Designing an antibody against a Chloroflexota BON domain-containing protein

A tryptophan on a short helix, near a loop bearing a histidine, marks this site on a BON domain-containing protein from Chloroflexota. Every structure and binding outcome here is computed, and none has been measured.

Target: MFYQIKIEGHLSPLWEIEFEGLTITLEDSGETLLTGPVVDQAALHGLLKKIRDLGLPLVSAARLRPDQSEDSE

Starting antibody Fv: VH: EVQLVESGGGLVQPGGSLRLSCAASGFSINTLFMHWVRQAPGKGLEWVAATLVRRGSSTYADSVKGRFTISADTSKNTAYLQMNSLRAEDTAVYYCAREGYPSGTSLAYWGQGTLVTVSS VL: DIQMTQSPSSLSASVGDRVTITCRASQSIGRYLAWYQQKPGKAPKLLIYSASYLQSGVPSRFSGSRSGTDFTLTISSLQPEDFATYYCQQSYDLFTFGQGTKVEIK

Predicted structure:
Amino acid sequence: MFYQIKIEGHLSPLWEIEFEGLTITLEDSGETLLTGPVVDQAALHGLLKKIRDLGLPLVSAARLRPDQSEDSE
Amino acid sequence: EVQLVESGGGLVQPGGSLRLSCAASGFSINTLFMHWVRQAPGKGLEWVAATLVRRGSSTYADSVKGRFTISADTSKNTAYLQMNSLRAEDTAVYYCAREGYPSGTSLAYWGQGTLVTVSS
Amino acid sequence: DIQMTQSPSSLSASVGDRVTITCRASQSIGRYLAWYQQKPGKAPKLLIYSASYLQSGVPSRFSGSRSGTDFTLTISSLQPEDFATYYCQQSYDLFTFGQGTKVEIK
Repeated sequence: MFYQIKIEGHLSPLWEIEFEGLTITLEDSGETLLTGPVVDQAALHGLLKKIRDLGLPLVSAARLRPDQSEDSE
Repeated sequence: EVQLVESGGGLVQPGGSLRLSCAASGFSINTLFMHWVRQAPGKGLEWVAATLVRRGSSTYADSVKGRFTISADTSKNTAYLQMNSLRAEDTAVYYCAREGYPSGTSLAYWGQGTLVTVSS
Repeated sequence: DIQMTQSPSSLSASVGDRVTITCRASQSIGRYLAWYQQKPGKAPKLLIYSASYLQSGVPSRFSGSRSGTDFTLTISSLQPEDFATYYCQQSYDLFTFGQGTKVEIK
């Protein structure tokens, strides 16, 4: 399953060490997208817990349709 | 108010060791990347290292890999830079710095710097 | 290893002038580029992050832009307090600074 998780603020690529397998994209709105595969619900909850524990303000978490994944660049 | 204060600089012989401290206040060092940046006298800025204290995850510039190590003591809200096998080219003012938030792509907060001189 | 080539190395300008400083990355770095101001004896101060975002507390006369791997810092109307050295920095793969541009007010 592909997810797009949006957090407030821009993050450096150093943060990819915390979000292995996800791609960091900076939005013009001043937000960061974490995009990539999330294998199951347990993995999703673990990722959201990590975001909370790091103090990163969550904006949204959405499951992507397969046809939208080709625009993630 | 966010503040960073470096200490521990001084004169050391080539091959020697020195430990720098970065005392932080106004935030917890545990959840953000802490950085070290140096500037040789009359020269530009050179990034040295970064760590995420919560994870113990550290990344180093090639010029210092294997010689420098970042550590931290969260009870003192202090980061450290252990510098071993020092060389003349390590002579610089050393700054600790913190990423901004929401400007986390960049170093928004800096200490005043501490001078390290490596000389016979 | 990403190299950041900054130009010019120095410039002189009058109060009120429009000043432009450029920085070129040796490869694509997206918008992972910052600009810093440093005055003698002081730590650097962040001006622009993510290529074009103004850091809080920085005057609006400062702006940044990107065209491919070329990045520009612009001061729309130079003030006496803008005498300093300016550095660009990439944060795409580790961190690399440009060599700096000294701005002298004449």

Heavy-chain residues carry H:, light-chain residues L:, and target residues no prefix, with sequential numbering along each chain. Each trial is compared with the parent sequence, the best design so far.

1. Problem: What does H:F33M do in CDR-H1? Solution: It is predicted to bind worse. The phenylalanine lies against L14 and W15, and a flexible methionine may replace its flat ring poorly, though the variant has no reliable pose to confirm this.

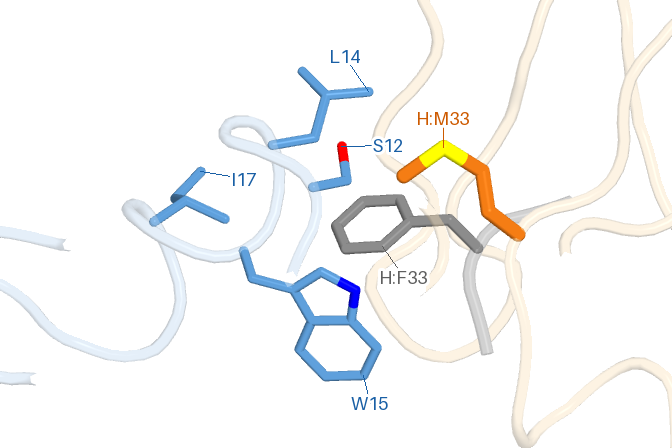
H:F33M near L14 and W15, with the old side chain gray, the new one orange and target residues blue. Each close-up shows one of several predicted models, with close polar atoms joined by dashes; the discussion ignores those that don't recur across predictions.

2. Problem: How does H:L52Q + L:S50R fare? Solution: The pair is predicted to bind far worse. In the parent sequence, CDR-H2's H:L52 touches W15 and E18, while CDR-L2's L:S50 hydrogen-bonds to H10. The variant cannot be placed confidently, and neither change can be blamed alone.

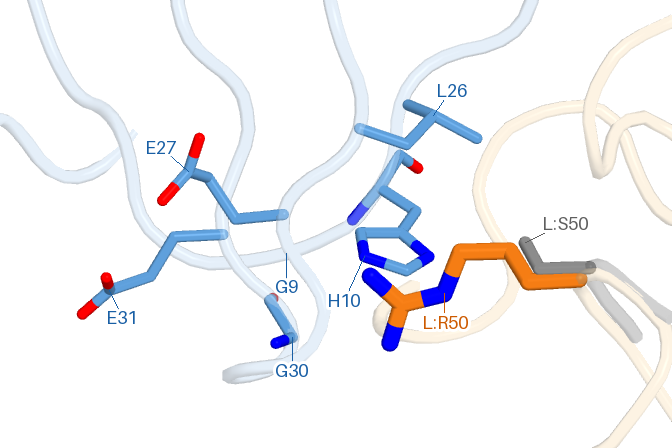
L:S50R near H10, L26 and E27, overlaid on the parent's pose.

3. Problem: What follows from H:P102S + L:Y53R? Solution: Predicted binding is worse. The CDR-H3 proline meets G9 and forms a backbone hydrogen bond with H10, while the CDR-L2 tyrosine covers H10 and G30. Losing either ring might matter, but the new pose is uncertain.

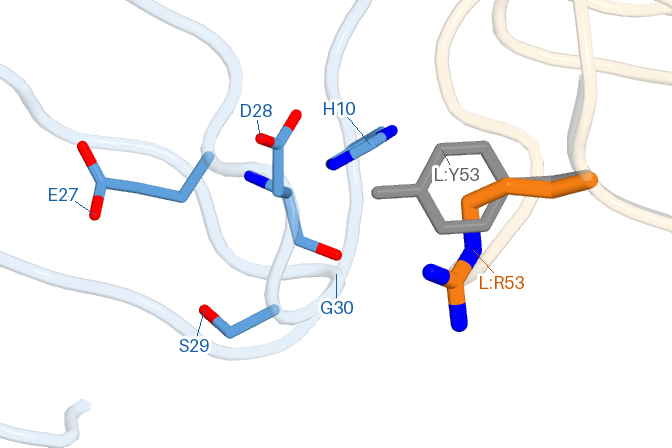
L:Y53R near H10, D28 and G30, overlaid on the parent's pose.

4. Problem: And H:E99G + L:S50R? Solution: This is predicted to bind far worse, with no dependable pose. Glycine cannot supply the side-chain hydrogen bond from CDR-H3 to W15. Recurring L:S50R suggests arginine is too bulky beside H10, though it is never tested alone.

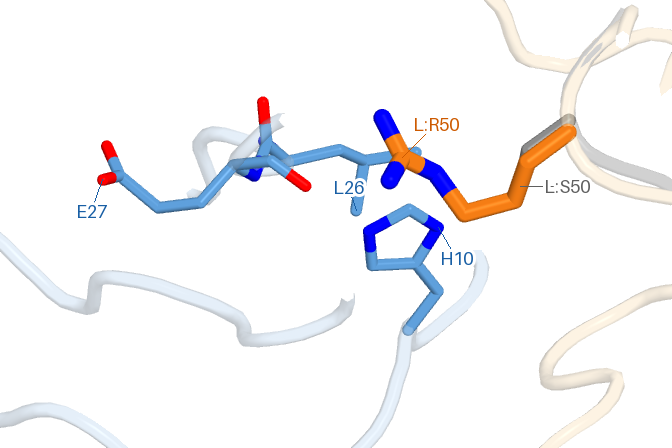
L:S50R near H10 and L26, overlaid on the parent's pose.

5. Problem: What comes of H:T105D + L:R31L? Solution: The pair is predicted to bind better and enters the parent sequence. In CDR-H3, the aspartate meets S12 where threonine met H10. In CDR-L1, a salt bridge to D28 gives way to leucine against L26. That hydrophobic match may help, but the credit is shared.

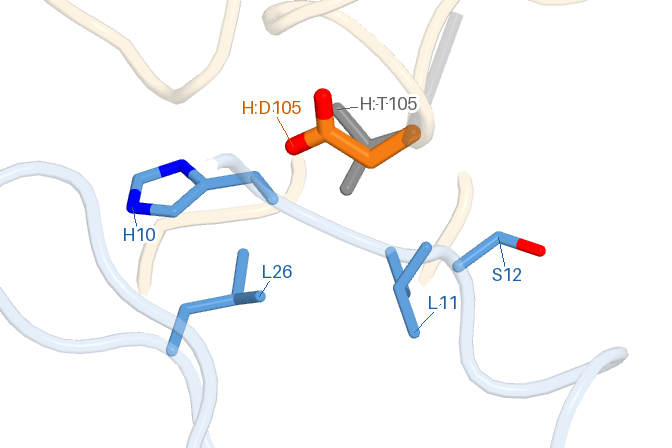
H:T105D near H10 and S12.

6. Problem: How does L:Y53F + L:Y92L compare? Solution: It is predicted to bind far better, and both changes are kept. Phenylalanine gives up hydrogen bonds to the D28 and G30 backbone but rests along H10, D28, S29 and G30, perhaps fitting the loop more closely. CDR-L3 position L:92 only grazes P13 either way, so its share is unclear.

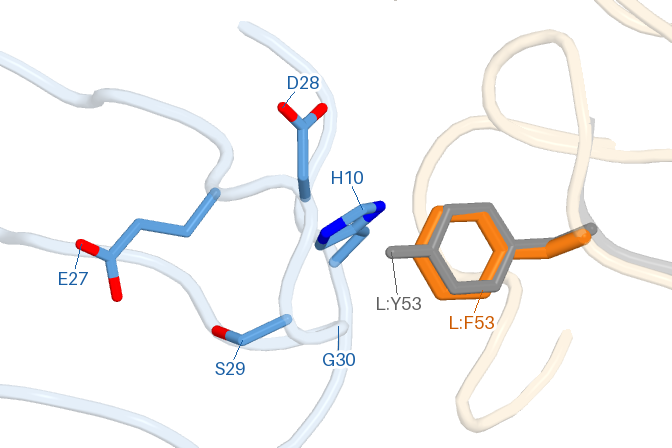
L:Y53F near H10, D28, S29 and G30.

7. Problem: What happens with H:F33V? Solution: Predicted binding is far worse. Valine still touches L14 but misses W15, and H:E99 also stops resting against W15. The short side chain probably leaves the tryptophan poorly covered.

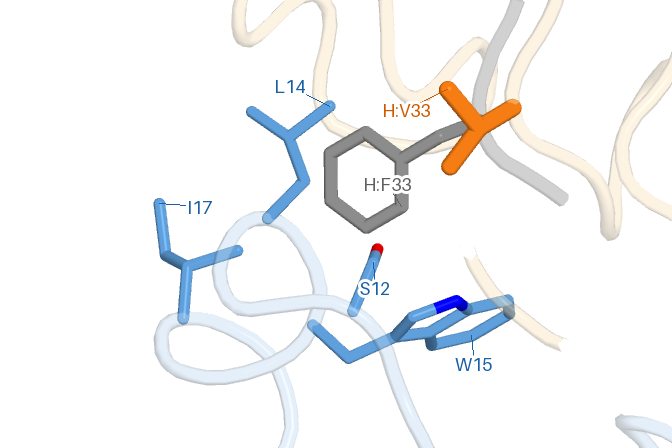
H:F33V near L14 and W15.

8. Problem: What does H:G104R do in CDR-H3? Solution: It is predicted to bind better and is carried forward. Glycine offered only a backbone hydrogen bond to H10. Arginine keeps that, adds one to S12, lies along L11, W15 and L56, and hydrogen-bonds to the L54 backbone. Its long stem and polar tip seem to suit a hydrophobic surface edged by backbone.

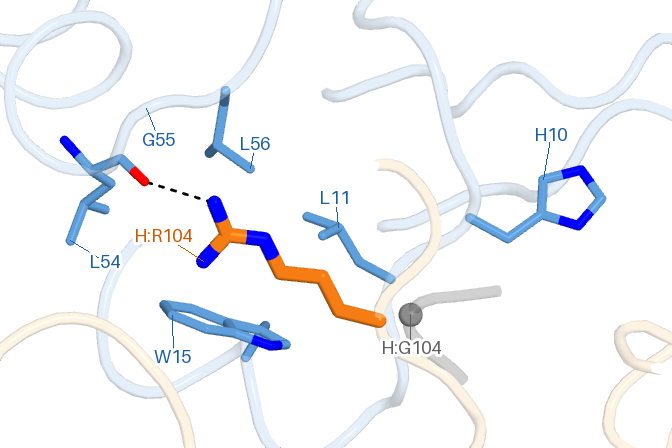
H:G104R near L11, W15, L54 and L56.

9. Problem: Where does H:S103I + H:D105N lead? Solution: The variant is predicted to bind worse. Isoleucine keeps serine's contact with G9 but loses its contact and hydrogen bond with H10. Asparagine stays against H10 and S12 and gains a backbone bond to H10, which apparently does not compensate.

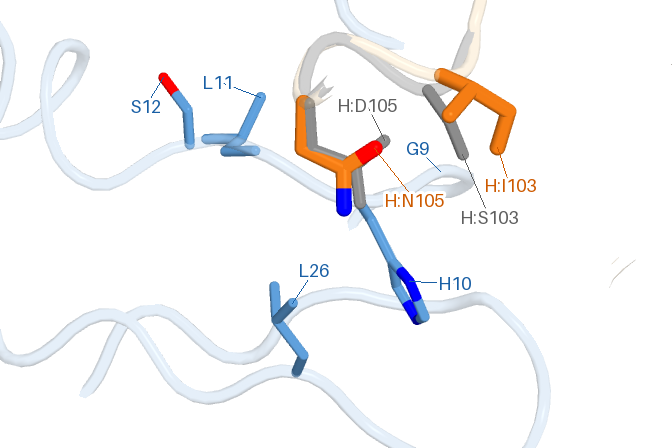
H:S103I + H:D105N near G9, H10 and S12.

10. Problem: What about H:S103R? Solution: Binding is predicted to be worse. Arginine reaches G9 and G30 but, like isoleucine, loses the hydrogen bond to the H10 backbone. A small polar residue seems to fit here best.

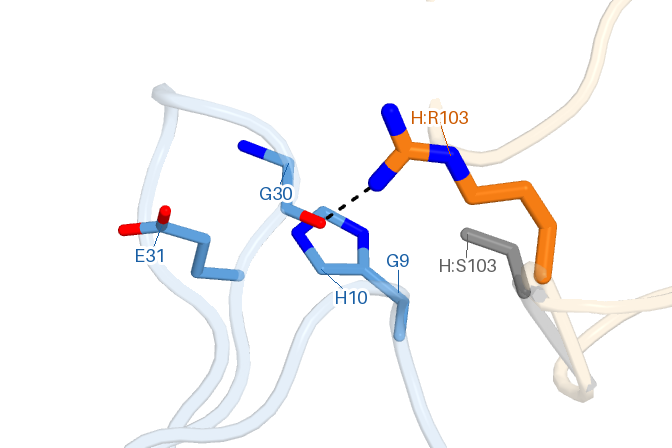
H:S103R near G9, H10 and G30.

11. Problem: How does H:F33E fare? Solution: It is predicted to bind far worse. Glutamate hydrogen-bonds to S12 and still touches L14, but leaves W15. A charge is probably a poor substitute for a ring on this hydrophobic patch.

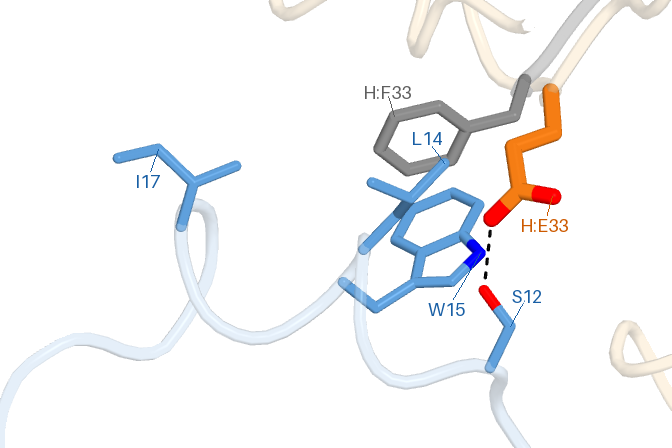
H:F33E near S12, L14 and W15.

12. Problem: What results from H:R54Y + H:D105G? Solution: The pair is predicted to bind worse. In CDR-H2, tyrosine keeps touching L54 but trades the E18 salt bridge for a hydrogen bond. Glycine scarcely reaches H10 and S12, and L:Y32 loses its bond to the L11 backbone. Either change could be responsible.

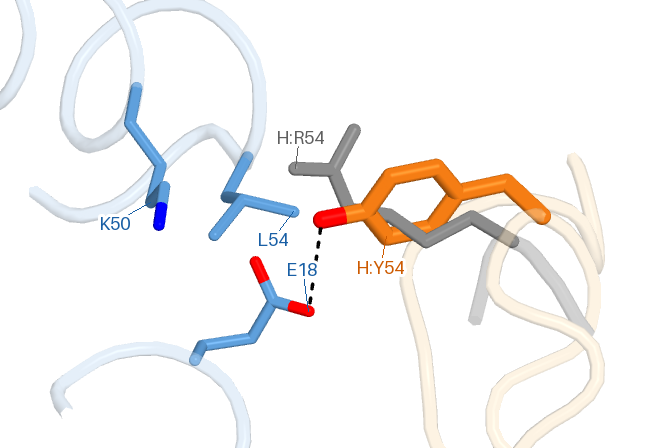
H:R54Y near E18, K50 and L54.

13. Problem: What does H:Y101R do in CDR-H3? Solution: Predicted binding is about the same, so tyrosine stays. Its P57 contact and G55 backbone bond disappear, and arginine only brushes L54. H:R104 picks up a bond to G55, which may offset the loss.

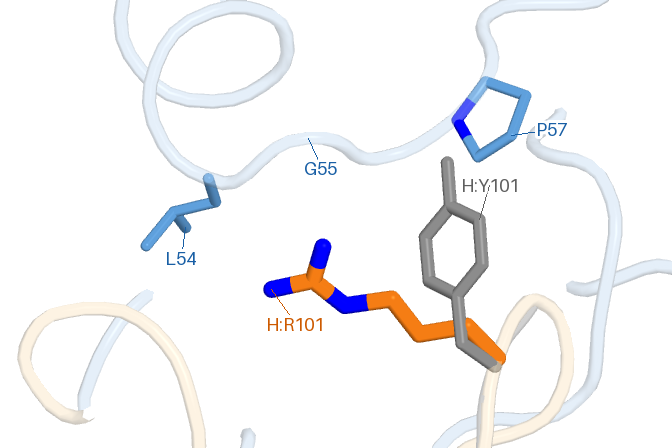
H:Y101R near L54, G55 and P57.

14. Problem: How does L:Y32F compare in CDR-L1? Solution: It is predicted to bind worse. The ring still meets S12, P13 and L26, but the hydrogen bond to the L11 backbone goes, suggesting that this hydroxyl matters.

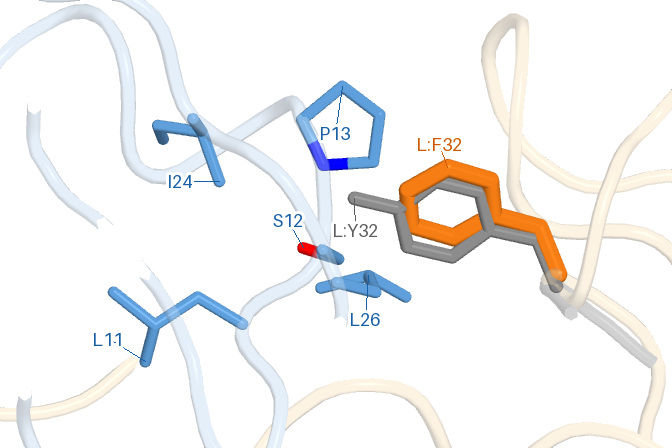
L:Y32F near L11, S12, P13 and L26.

15. Problem: And L:S50N + L:S91T? Solution: The pair is predicted to bind far worse. Asparagine preserves the H10 hydrogen bond, and CDR-L3's threonine, like serine, hardly reaches S12 and P13. Nearby, L:L31 loses L26 and L:F53 loses H10. Crowding is possible, but the contacts do not fully explain so large a drop.

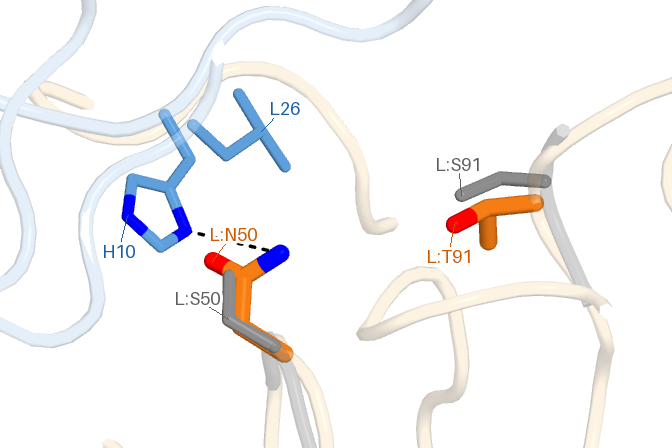
L:S50N + L:S91T with H10 and L26.

16. Problem: What follows from H:F33L + L:L31V? Solution: Predicted binding is worse. Leucine retains L14 and W15, while the shorter valine only skims L26 and H10. H:R104 also loses its S12 backbone bond. Either smaller side chain may loosen the fit.

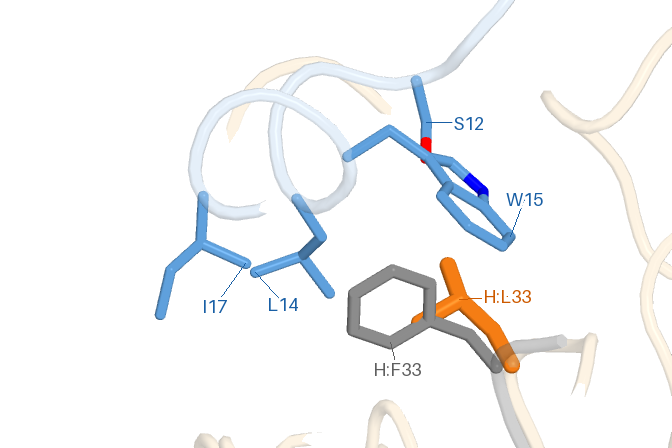
H:F33L near L14 and W15.

17. Problem: What happens with H:R104M? Solution: It is predicted to bind worse. Methionine keeps the H10 and S12 backbone bonds and touches G9, L11 and L56, but loses W15 and the bond to L54. Hydrophobic length alone seems insufficient, despite new hydrogen bonds from neighboring residues.

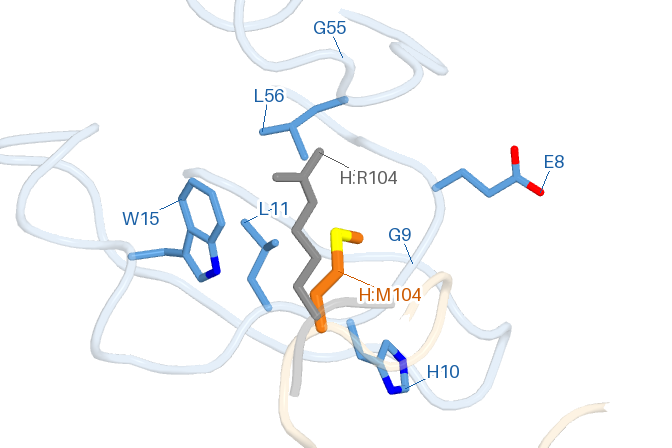
H:R104M near L11, W15 and L56.

18. Problem: How does H:L52D fare? Solution: Predicted binding is essentially unchanged, and leucine stays. Aspartate leaves W15 and sits near the like-charged E18, while H:R55 loses its E18 salt bridge. H:R104 gains a bond to G55, but the contacts do not readily explain this tolerance.

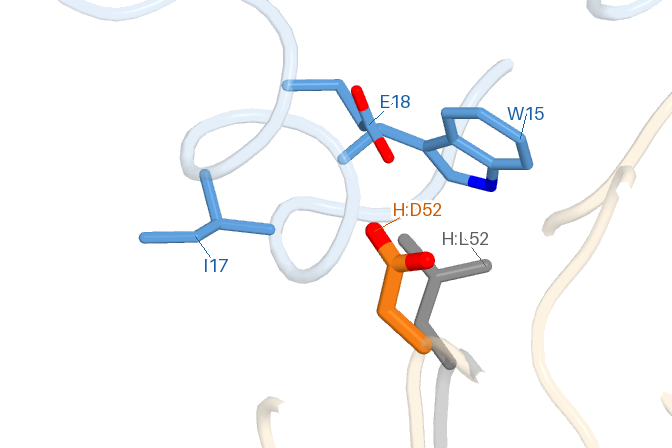
H:L52D near W15, I17 and E18.

The best design comes from trial 8 and carries H:G104R + H:T105D + L:R31L + L:Y53F + L:Y92L. It is predicted to bind far better than the start, with a confidently modelled interface.

Final sequence: VH: EVQLVESGGGLVQPGGSLRLSCAASGFSINTLFMHWVRQAPGKGLEWVAATLVRRGSSTYADSVKGRFTISADTSKNTAYLQMNSLRAEDTAVYYCAREGYPSRDSLAYWGQGTLVTVSS VL: DIQMTQSPSSLSASVGDRVTITCRASQSIGLYLAWYQQKPGKAPKLLIYSASFLQSGVPSRFSGSRSGTDFTLTISSLQPEDFATYYCQQSLDLFTFGQGTKVEIK

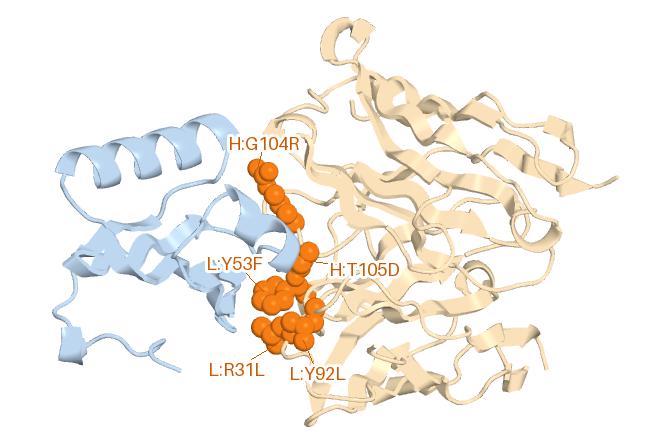
The final complex, with the target pale blue, the binder pale orange and side chains that differ from the start as orange spheres.

Against this target, the predictions favor covering L14 and W15 with an aromatic ring at H:33, and reaching from L11 and W15 to the L54 backbone with arginine at H:104. Around H10, they favor small serines at H:103 and L:50, and tyrosine at L:32 for its hydrogen bond to L11. Leucine at L:31 against L26, phenylalanine at L:53 along S29 and G30, aspartate at H:105 and leucine at L:92 are favored too, though each arrives in a pair. Arginine at H:54 supplies a salt bridge to E18, while H:52 and H:101 each tolerate a charged replacement. The predictions argue against smaller or charged side chains at H:33, bulk at H:103 and probably L:50, and removing the polar tips of H:R104 or L:Y32.